Computational design of a nanobody against a DUF971 domain-containing protein

The target is a DUF971 domain-containing protein from Gammaproteobacteria, and the binder is a nanobody.

Target sequence: MAANGASIHISSHTGNESVITAAELREAAMDAGSKRERIDKGFIEVSENIRITEINRVGSTGVNIHFSDGHRRAIYPYAYLSNLASLSDK

Starting nanobody sequence: EVQLVESGGGLVQTGDSLRLSCAASGSTSNILVMAWFRQAPGKQRELVARVFSESPPHYADFAKVRFTISRDTAKQTVYLQMSSLRPEDTAVYYCAVVSGPGLYWGQGTQVTVSS

Predicted complex (target, then binder):
Amino acid sequence: MAANGASIHISSHTGNESVITAAELREAAMDAGSKRERIDKGFIEVSENIRITEINRVGSTGVNIHFSDGHRRAIYPYAYLSNLASLSDK
Amino acid sequence: EVQLVESGGGLVQTGDSLRLSCAASGSTSNILVMAWFRQAPGKQRELVARVFSESPPHYADFAKVRFTISRDTAKQTVYLQMSSLRPEDTAVYYCAVVSGPGLYWGQGTQVTVSS
């Protein structure tokens, strides 16, 4: 898995590559704050030029991603990223 | 659990339009991504288009001009408007969703485009 500030790239064993943008990742965040916002508003409000600012490993099962809007609690299990990537194409 | 019901497939002629619908029911409060895939006989299943709630839709190259994906969040329904249909668009079209964190597939709807 490779990333830049605008997106992450996920490669499969078959050589397929999926791209998930920073905005898409922020919309897909499953931390408590993001879940609350989705309940309260019906959607996640995402800044126009949102970028990924950090990606940190969380044990062996996932990553934490920080965003340019200051959101830093989002955790993405690898299985979840794989599911998101399955609906993404380059 | 999410259940997906596709509709709108059928037999049409080259140049026709079709609109596919996929309604999601069940535990739909966390639907994050909705998508259409297709699988022609003897081919691998391929992405047609996907949409998150606020981000612009993404389309496969073959679909960019002729197909439009849209989503009605109130109905938890995703649509695929297909125009200028060609015989090579003949396939079973599948709806898929990611509803955090699960991935769910519909049963598919057949689209057949005759010459």

Every structure and every verdict on binding below was computed from predicted models; nothing was measured in the laboratory.

Round 1. The substitution R50E was made in CDR2 of the starting design. Predicted binding was far weaker, so the starting design remained the best design so far. The binder's Arg50 had formed a salt bridge with the target's Glu24 and packed against Leu87 and Ser88. With Glu50, the model gave no reliable placement at the interface. The likely reason is charge: an acid now faced an acid, where a base had been paired with one.

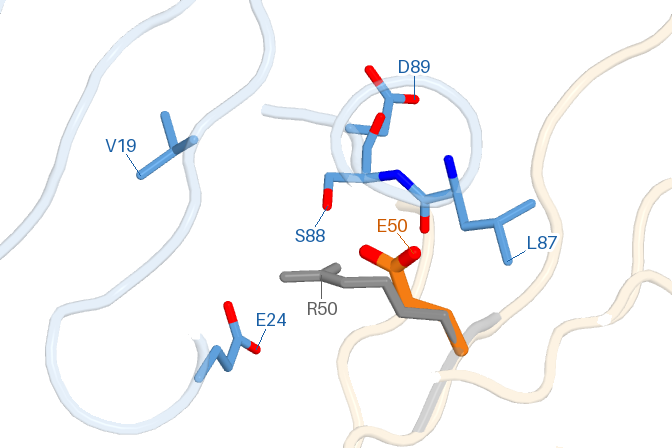
Close-up of R50E laid onto the earlier design's pose, with the old side chain in gray, the new one in orange and target residues Val19, Glu24, Leu87, Ser88 and Asp89 in blue. The close-ups each come from a single predicted structure, whose polar contacts are dashed; a bond that most other predictions lack is treated as absent in the text.

Round 2. Next came L103Y, in CDR3. This variant scored below the starting design, which was kept. Leu103 had packed on the target's Asn83 and Leu87; Tyr103 kept only Asn83. Elsewhere, the binder's Phe52 gained packing on Leu84, while Ala35 lost Leu87, Leu47 lost Asp89 and Pro101 lost Tyr80. A plausible reading is that the larger, more polar tyrosine suited the greasy Leu87 less well than leucine did.

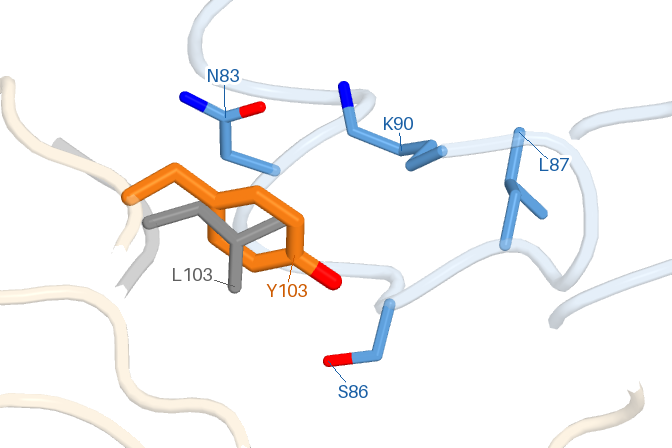
Close-up of L103Y with target residues Asn83, Ser86, Leu87 and Lys90.

Round 3. Two substitutions were made together, F52L in CDR2 and G102N in CDR3. The pair was predicted to impair binding, and neither was carried forward. Phe52 had packed on the target's Glu24, while Gly102 had only a marginal contact with Asn83. Neither replacement could be placed with confidence. Loss of the broad aromatic ring at position 52 may have contributed, but the two effects cannot be separated.

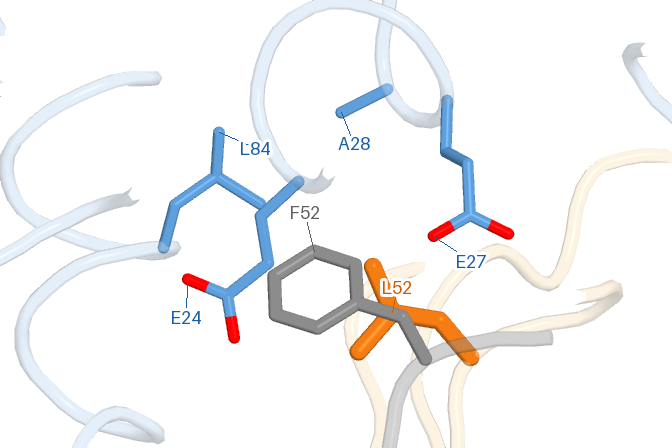
Close-up of F52L with target residues Glu24, Glu27, Ala28 and Leu84.

Round 4. The substitutions A35V, in CDR1, and V98K, in CDR3, were tested as a pair. Predicted affinity was far lower, and the starting design stayed in place. Ala35 had packed on the target's Leu87, and Val98 had touched Tyr80, Asn83, Leu84 and Leu87. No dependable pose remained for either new residue. A charged lysine in a largely nonpolar setting is a likely problem, though the added bulk of Val35 was not tested separately.

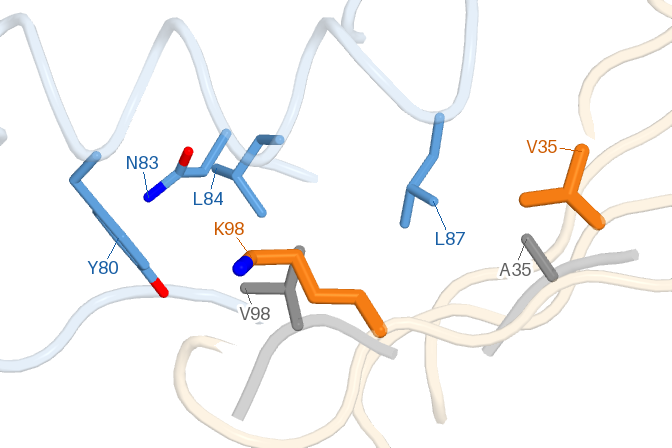
Close-up of V98K and A35V with target residues Tyr80, Asn83, Leu84 and Leu87.

Round 5. H58L changed a residue in CDR2. The variant scored above the starting design and became the best design so far, so Leu58 was carried forward. His58 had packed on the target's Asp89; Leu58 packed on Ser88 instead. Arg50 no longer packed on Ser88, and the side chain of Ser53 lost its hydrogen bond to Glu27. This exchange of contacts does not explain the gain, which the model credits to leucine without showing why.

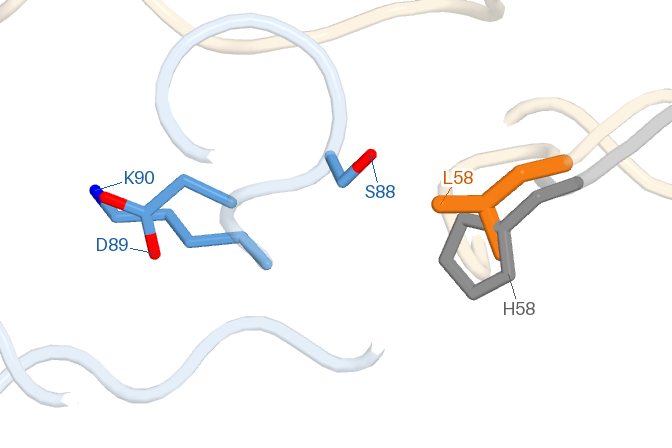
Close-up of H58L with target residues Ser88, Asp89 and Lys90.

Round 6. R50H and S53V, both in CDR2, were introduced together. The pair was computed to be highly unfavorable, and both were dropped. In the best design so far, Arg50 held its salt bridge to the target's Glu24 and a hydrogen bond to Ser88, while the backbone of Ser53 hydrogen-bonded to Glu27. The model could not position His50 or Val53 reliably. Histidine is a weaker, often uncharged partner for an acid, which may account for part of the loss.

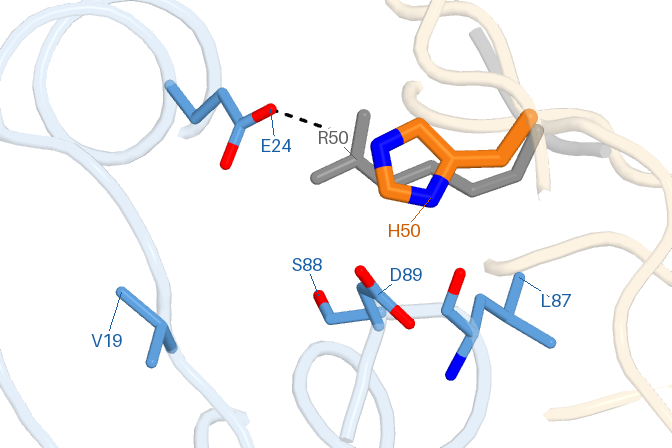
Close-up of R50H with target residues Val19, Glu24, Leu87, Ser88 and Asp89.

Round 7. F52L returned, this time with S55D, also in CDR2. Predicted binding was far weaker, and the best design so far did not change. Phe52 had packed on the target's Glu24 and Leu84. Ser55 had packed on Glu24 and hydrogen-bonded to Glu27 through both its backbone and its side chain. Confidence in both positions vanished. Placing an aspartate beside two glutamates probably caused repulsion, although F52L may share the blame.

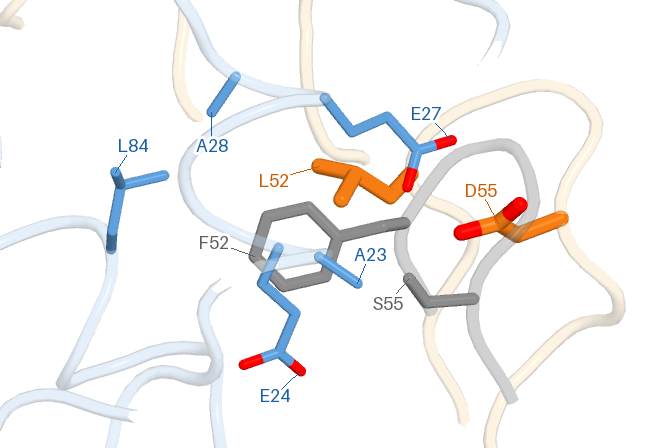
Close-up of F52L and S55D with target residues Ala23, Glu24, Glu27, Ala28 and Leu84.

Round 8. Two CDR1 substitutions were combined, N30Q and L32T. Predicted affinity was far higher, and both entered the best design so far. Asn30 had only grazed the target's Arg38. Gln30 packed on Met30 and Lys35, and its side chain hydrogen-bonded to the backbone of Lys35 and to Arg38. Leu32 had packed on Ala28, Met30, Arg38 and Tyr80, whereas Thr32 kept only Ala28. Ser53 regained its side-chain hydrogen bond to Glu27, and Ala96 packed on Leu87. The longer, polar glutamine seems well matched to this polar patch, but the pair was never split.

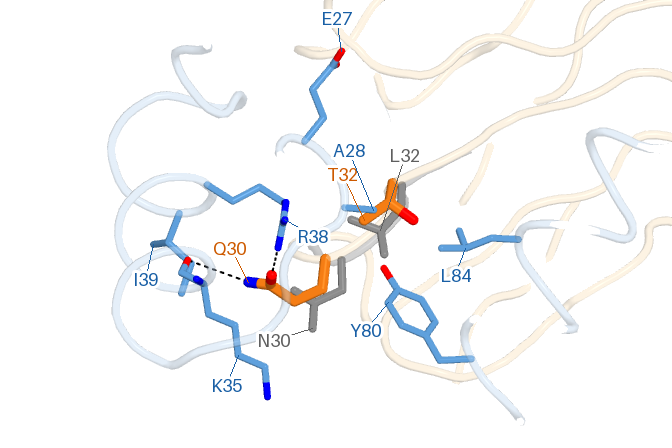
Close-up of L32T and N30Q with target residues Glu27, Ala28, Lys35, Arg38, Ile39, Tyr80 and Leu84.

Round 9. Q30F in CDR1 was paired with R50V in CDR2. The combination scored far below the best design so far and was set aside. Gln30 had supplied the contacts with Met30, Lys35 and Arg38 just described, and Arg50 the salt bridge to Glu24 and the hydrogen bond to Ser88. Neither Phe30 nor Val50 was placed convincingly. Both replacements are nonpolar and cannot make those side-chain polar contacts, a probable cause of the drop.

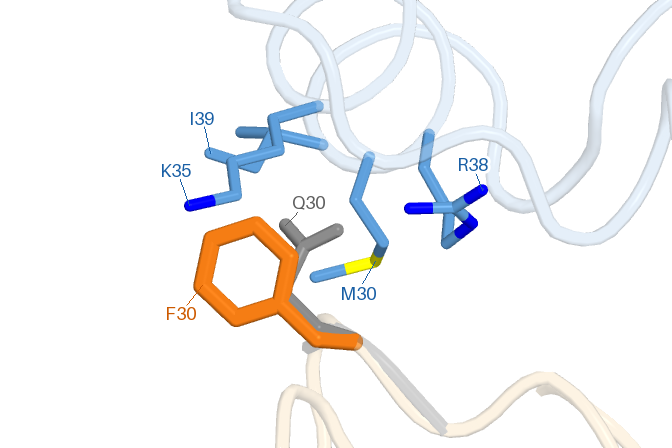
Close-up of Q30F laid onto the earlier design's pose, with target residues Met30, Lys35, Arg38 and Ile39.

Round 10. Q30Y and F52H were made together, in CDR1 and CDR2. They were predicted to impair binding severely, and neither was kept. Before the change, Gln30 bonded to Lys35 and Arg38, and Phe52 packed on the target's Glu24 and Glu27. Afterward, the model offered no trustworthy position for either residue. Tyrosine is bulkier than glutamine and histidine more polar than phenylalanine; either difference could matter, and this round cannot tell them apart.

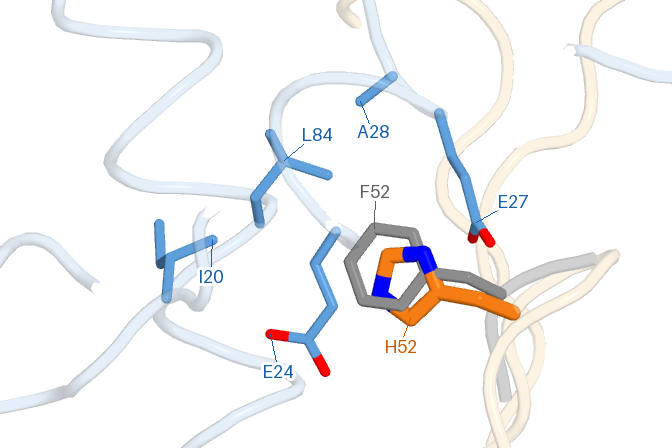
Close-up of F52H with target residues Ile20, Glu24, Glu27, Ala28 and Leu84.

Round 11. F52Y was made alone in CDR2. Predicted binding was essentially unchanged, and Phe52 was retained. Tyr52 packed on the target's Glu24 and Glu27, just as phenylalanine had. Gln30 added packing on Arg38, while Leu47 lost Lys90 and Ala96 lost Leu87. The two side chains are similar aromatics, which fits the level result.

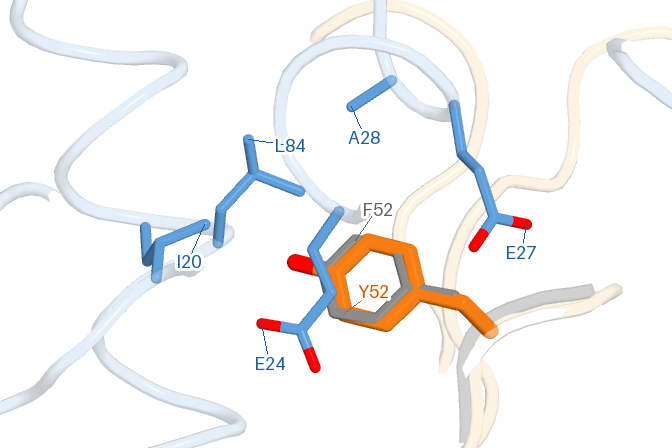
Close-up of F52Y with target residues Ile20, Glu24, Glu27, Ala28 and Leu84.

Round 12. F52W tested another aromatic at the same CDR2 position. This one was computed to be unfavorable, and phenylalanine stayed. Yet Trp52 made more contacts: a hydrogen bond to the target's Glu24, and packing on Glu24, Glu27, Ala28 and Leu84. Gln30 also gained Arg38, and Glu54 gained Glu27. Against that, Leu47 lost Lys90, and Leu58 lost both Ser88 and Lys90. Tryptophan's greater size may have disturbed these neighbors.

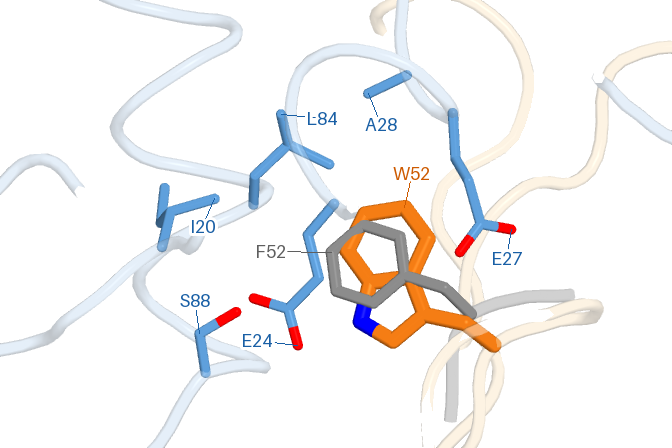
Close-up of F52W with target residues Ile20, Glu24, Glu27, Ala28, Leu84 and Ser88.

Round 13. S55N was the sole substitution, again in CDR2. Predicted affinity was far lower, so Ser55 was kept. Asn55 nevertheless retained packing on the target's Glu24 and both hydrogen bonds to Glu27, and added packing on Ala23. The listed losses were elsewhere: Leu47 from Asp89 and Ala96 from Leu87. These contacts do not explain so large a drop.

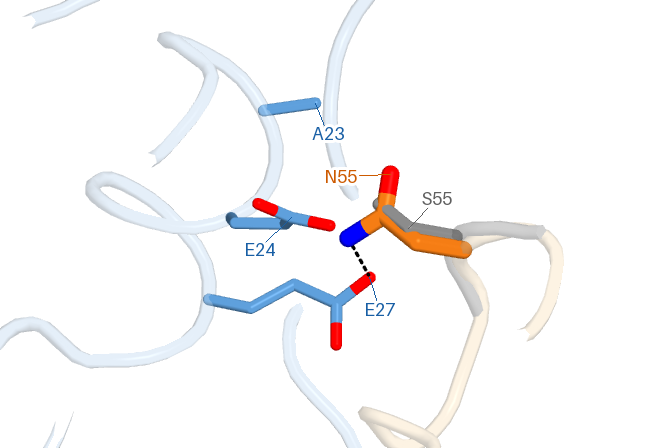
Close-up of S55N with target residues Ala23, Glu24 and Glu27.

Round 14. Q30N, which restored the starting residue in CDR1, was combined with F52L in CDR2. Predicted binding was far weaker, and the best design so far stood. Asn30 still packed on the target's Lys35 and hydrogen-bonded to Arg38, but lost Met30 and the bond to the Lys35 backbone. Leu52 kept its packing on Glu24 and Glu27. Thr32 gained a hydrogen bond to Tyr80 and Ser53 packed on Phe43, while Leu47 lost Asp89 and Lys90, and Ser55 lost its packing on Glu24. Asparagine's shorter side chain may explain its reduced reach, but not the whole decline.

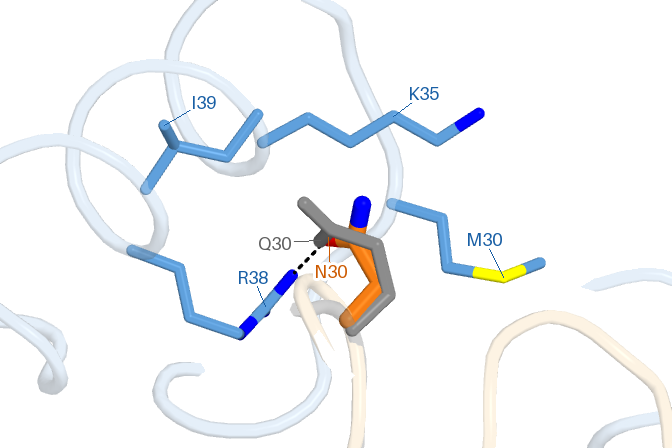
Close-up of Q30N with target residues Met30, Lys35, Arg38 and Ile39.

Round 15. Y59A removed a large side chain from CDR2. The variant scored level with the best design so far, and Tyr59 was retained. Tyr59 had made only a marginal contact with the target's Lys90, and Ala59 did the same. With so little interaction at stake, a neutral result is unsurprising.

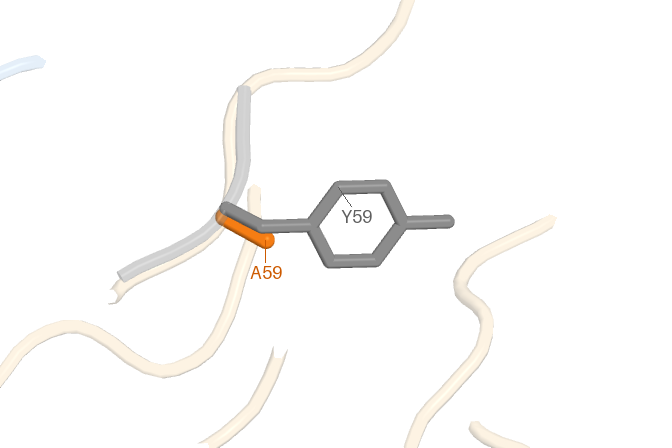
Close-up of Y59A, where no target residue is close enough to be drawn.

Round 16. Q30E in CDR1 and R50F in CDR2 were introduced together. Predicted affinity fell far below that of the best design so far, and both were rejected. The bonds from Gln30 to Lys35 and Arg38, and those from Arg50 to Glu24 and Ser88, had no confident replacement. Phenylalanine cannot form a salt bridge with Glu24, a likely contributor. Why Glu30 should fail near two basic residues, if it does, is unclear from this pair.

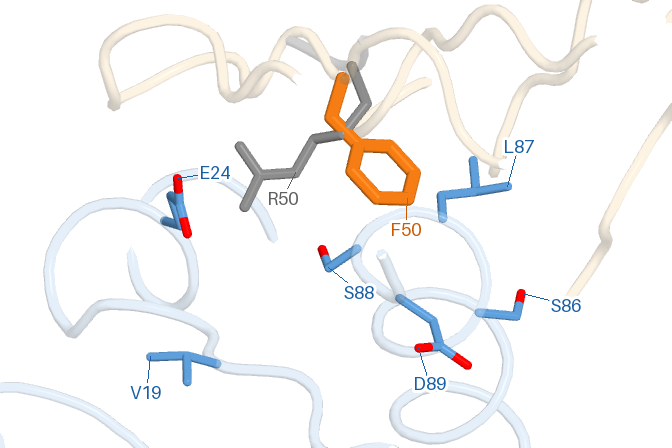
Close-up of R50F laid onto the earlier design's pose, with target residues Val19, Glu24, Ser86, Leu87, Ser88 and Asp89.

Round 17. E54L in CDR2 was joined by V98T in CDR3. Predicted binding was stronger, and both substitutions were carried into the best design so far. Leu54 preserved the backbone hydrogen bond to the target's Glu27 and the packing on Phe43. Thr98 made only slight contact with Asn83, Leu84 and Leu87, where Val98 had packed on them and on Tyr80; Ala96 also lost Leu87. Removing a negative charge near Glu27 may have helped, but the pair leaves the credit undivided.

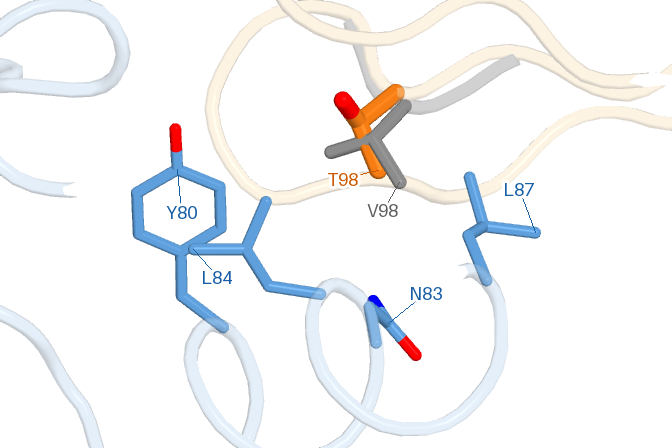
Close-up of V98T with target residues Tyr80, Asn83, Leu84 and Leu87.

The round 17 design was the best overall, with predicted binding far stronger than the starting design's. It carries N30Q, L32T, E54L, H58L and V98T.

Final nanobody sequence: EVQLVESGGGLVQTGDSLRLSCAASGSTSQITVMAWFRQAPGKQRELVARVFSLSPPLYADFAKVRFTISRDTAKQTVYLQMSSLRPEDTAVYYCAVTSGPGLYWGQGTQVTVSS

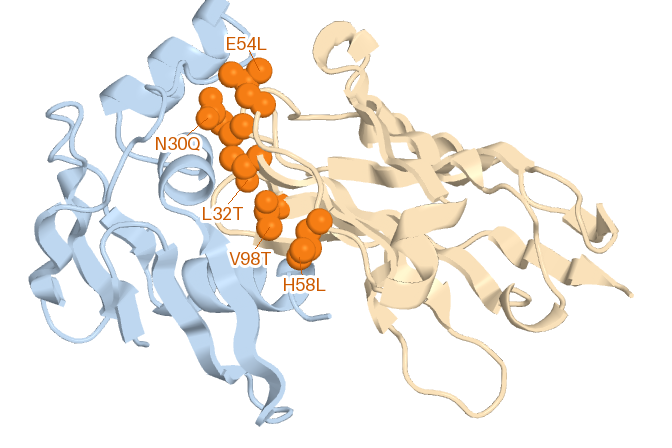
The whole final complex, with the target in pale blue, the binder in pale orange and the side chains that differ from the start as orange spheres.

What this target wants from a binder, as far as the predictions show, is a basic anchor, a compact CDR2 and a nonpolar CDR3 contact. The predictions favor arginine at position 50, facing the target's Glu24: glutamate alone was far worse, and histidine, valine and phenylalanine each failed in pairs. At position 52 they favor a mid-sized aromatic, with phenylalanine and tyrosine about equal and tryptophan worse; leucine and histidine appeared only in losing pairs. Small Ser55 is preferred beside Glu24 and Glu27, since asparagine alone was far worse and aspartate failed alongside F52L.

Glutamine at position 30 suits Lys35 and Arg38 in the models, but its gain came with L32T, and every replacement for it was tested with another substitution. Leucine is favored over histidine at 58 and over tyrosine at 103, where it meets Leu87. Leu54 and Thr98 are supported only as a pair, and position 59 appears tolerant. The clearest things to avoid are an acid at position 50 and extra bulk at position 55. Added acid near Glu24 and Glu27, or lysine at position 98, also looks risky, though the evidence there comes from paired substitutions.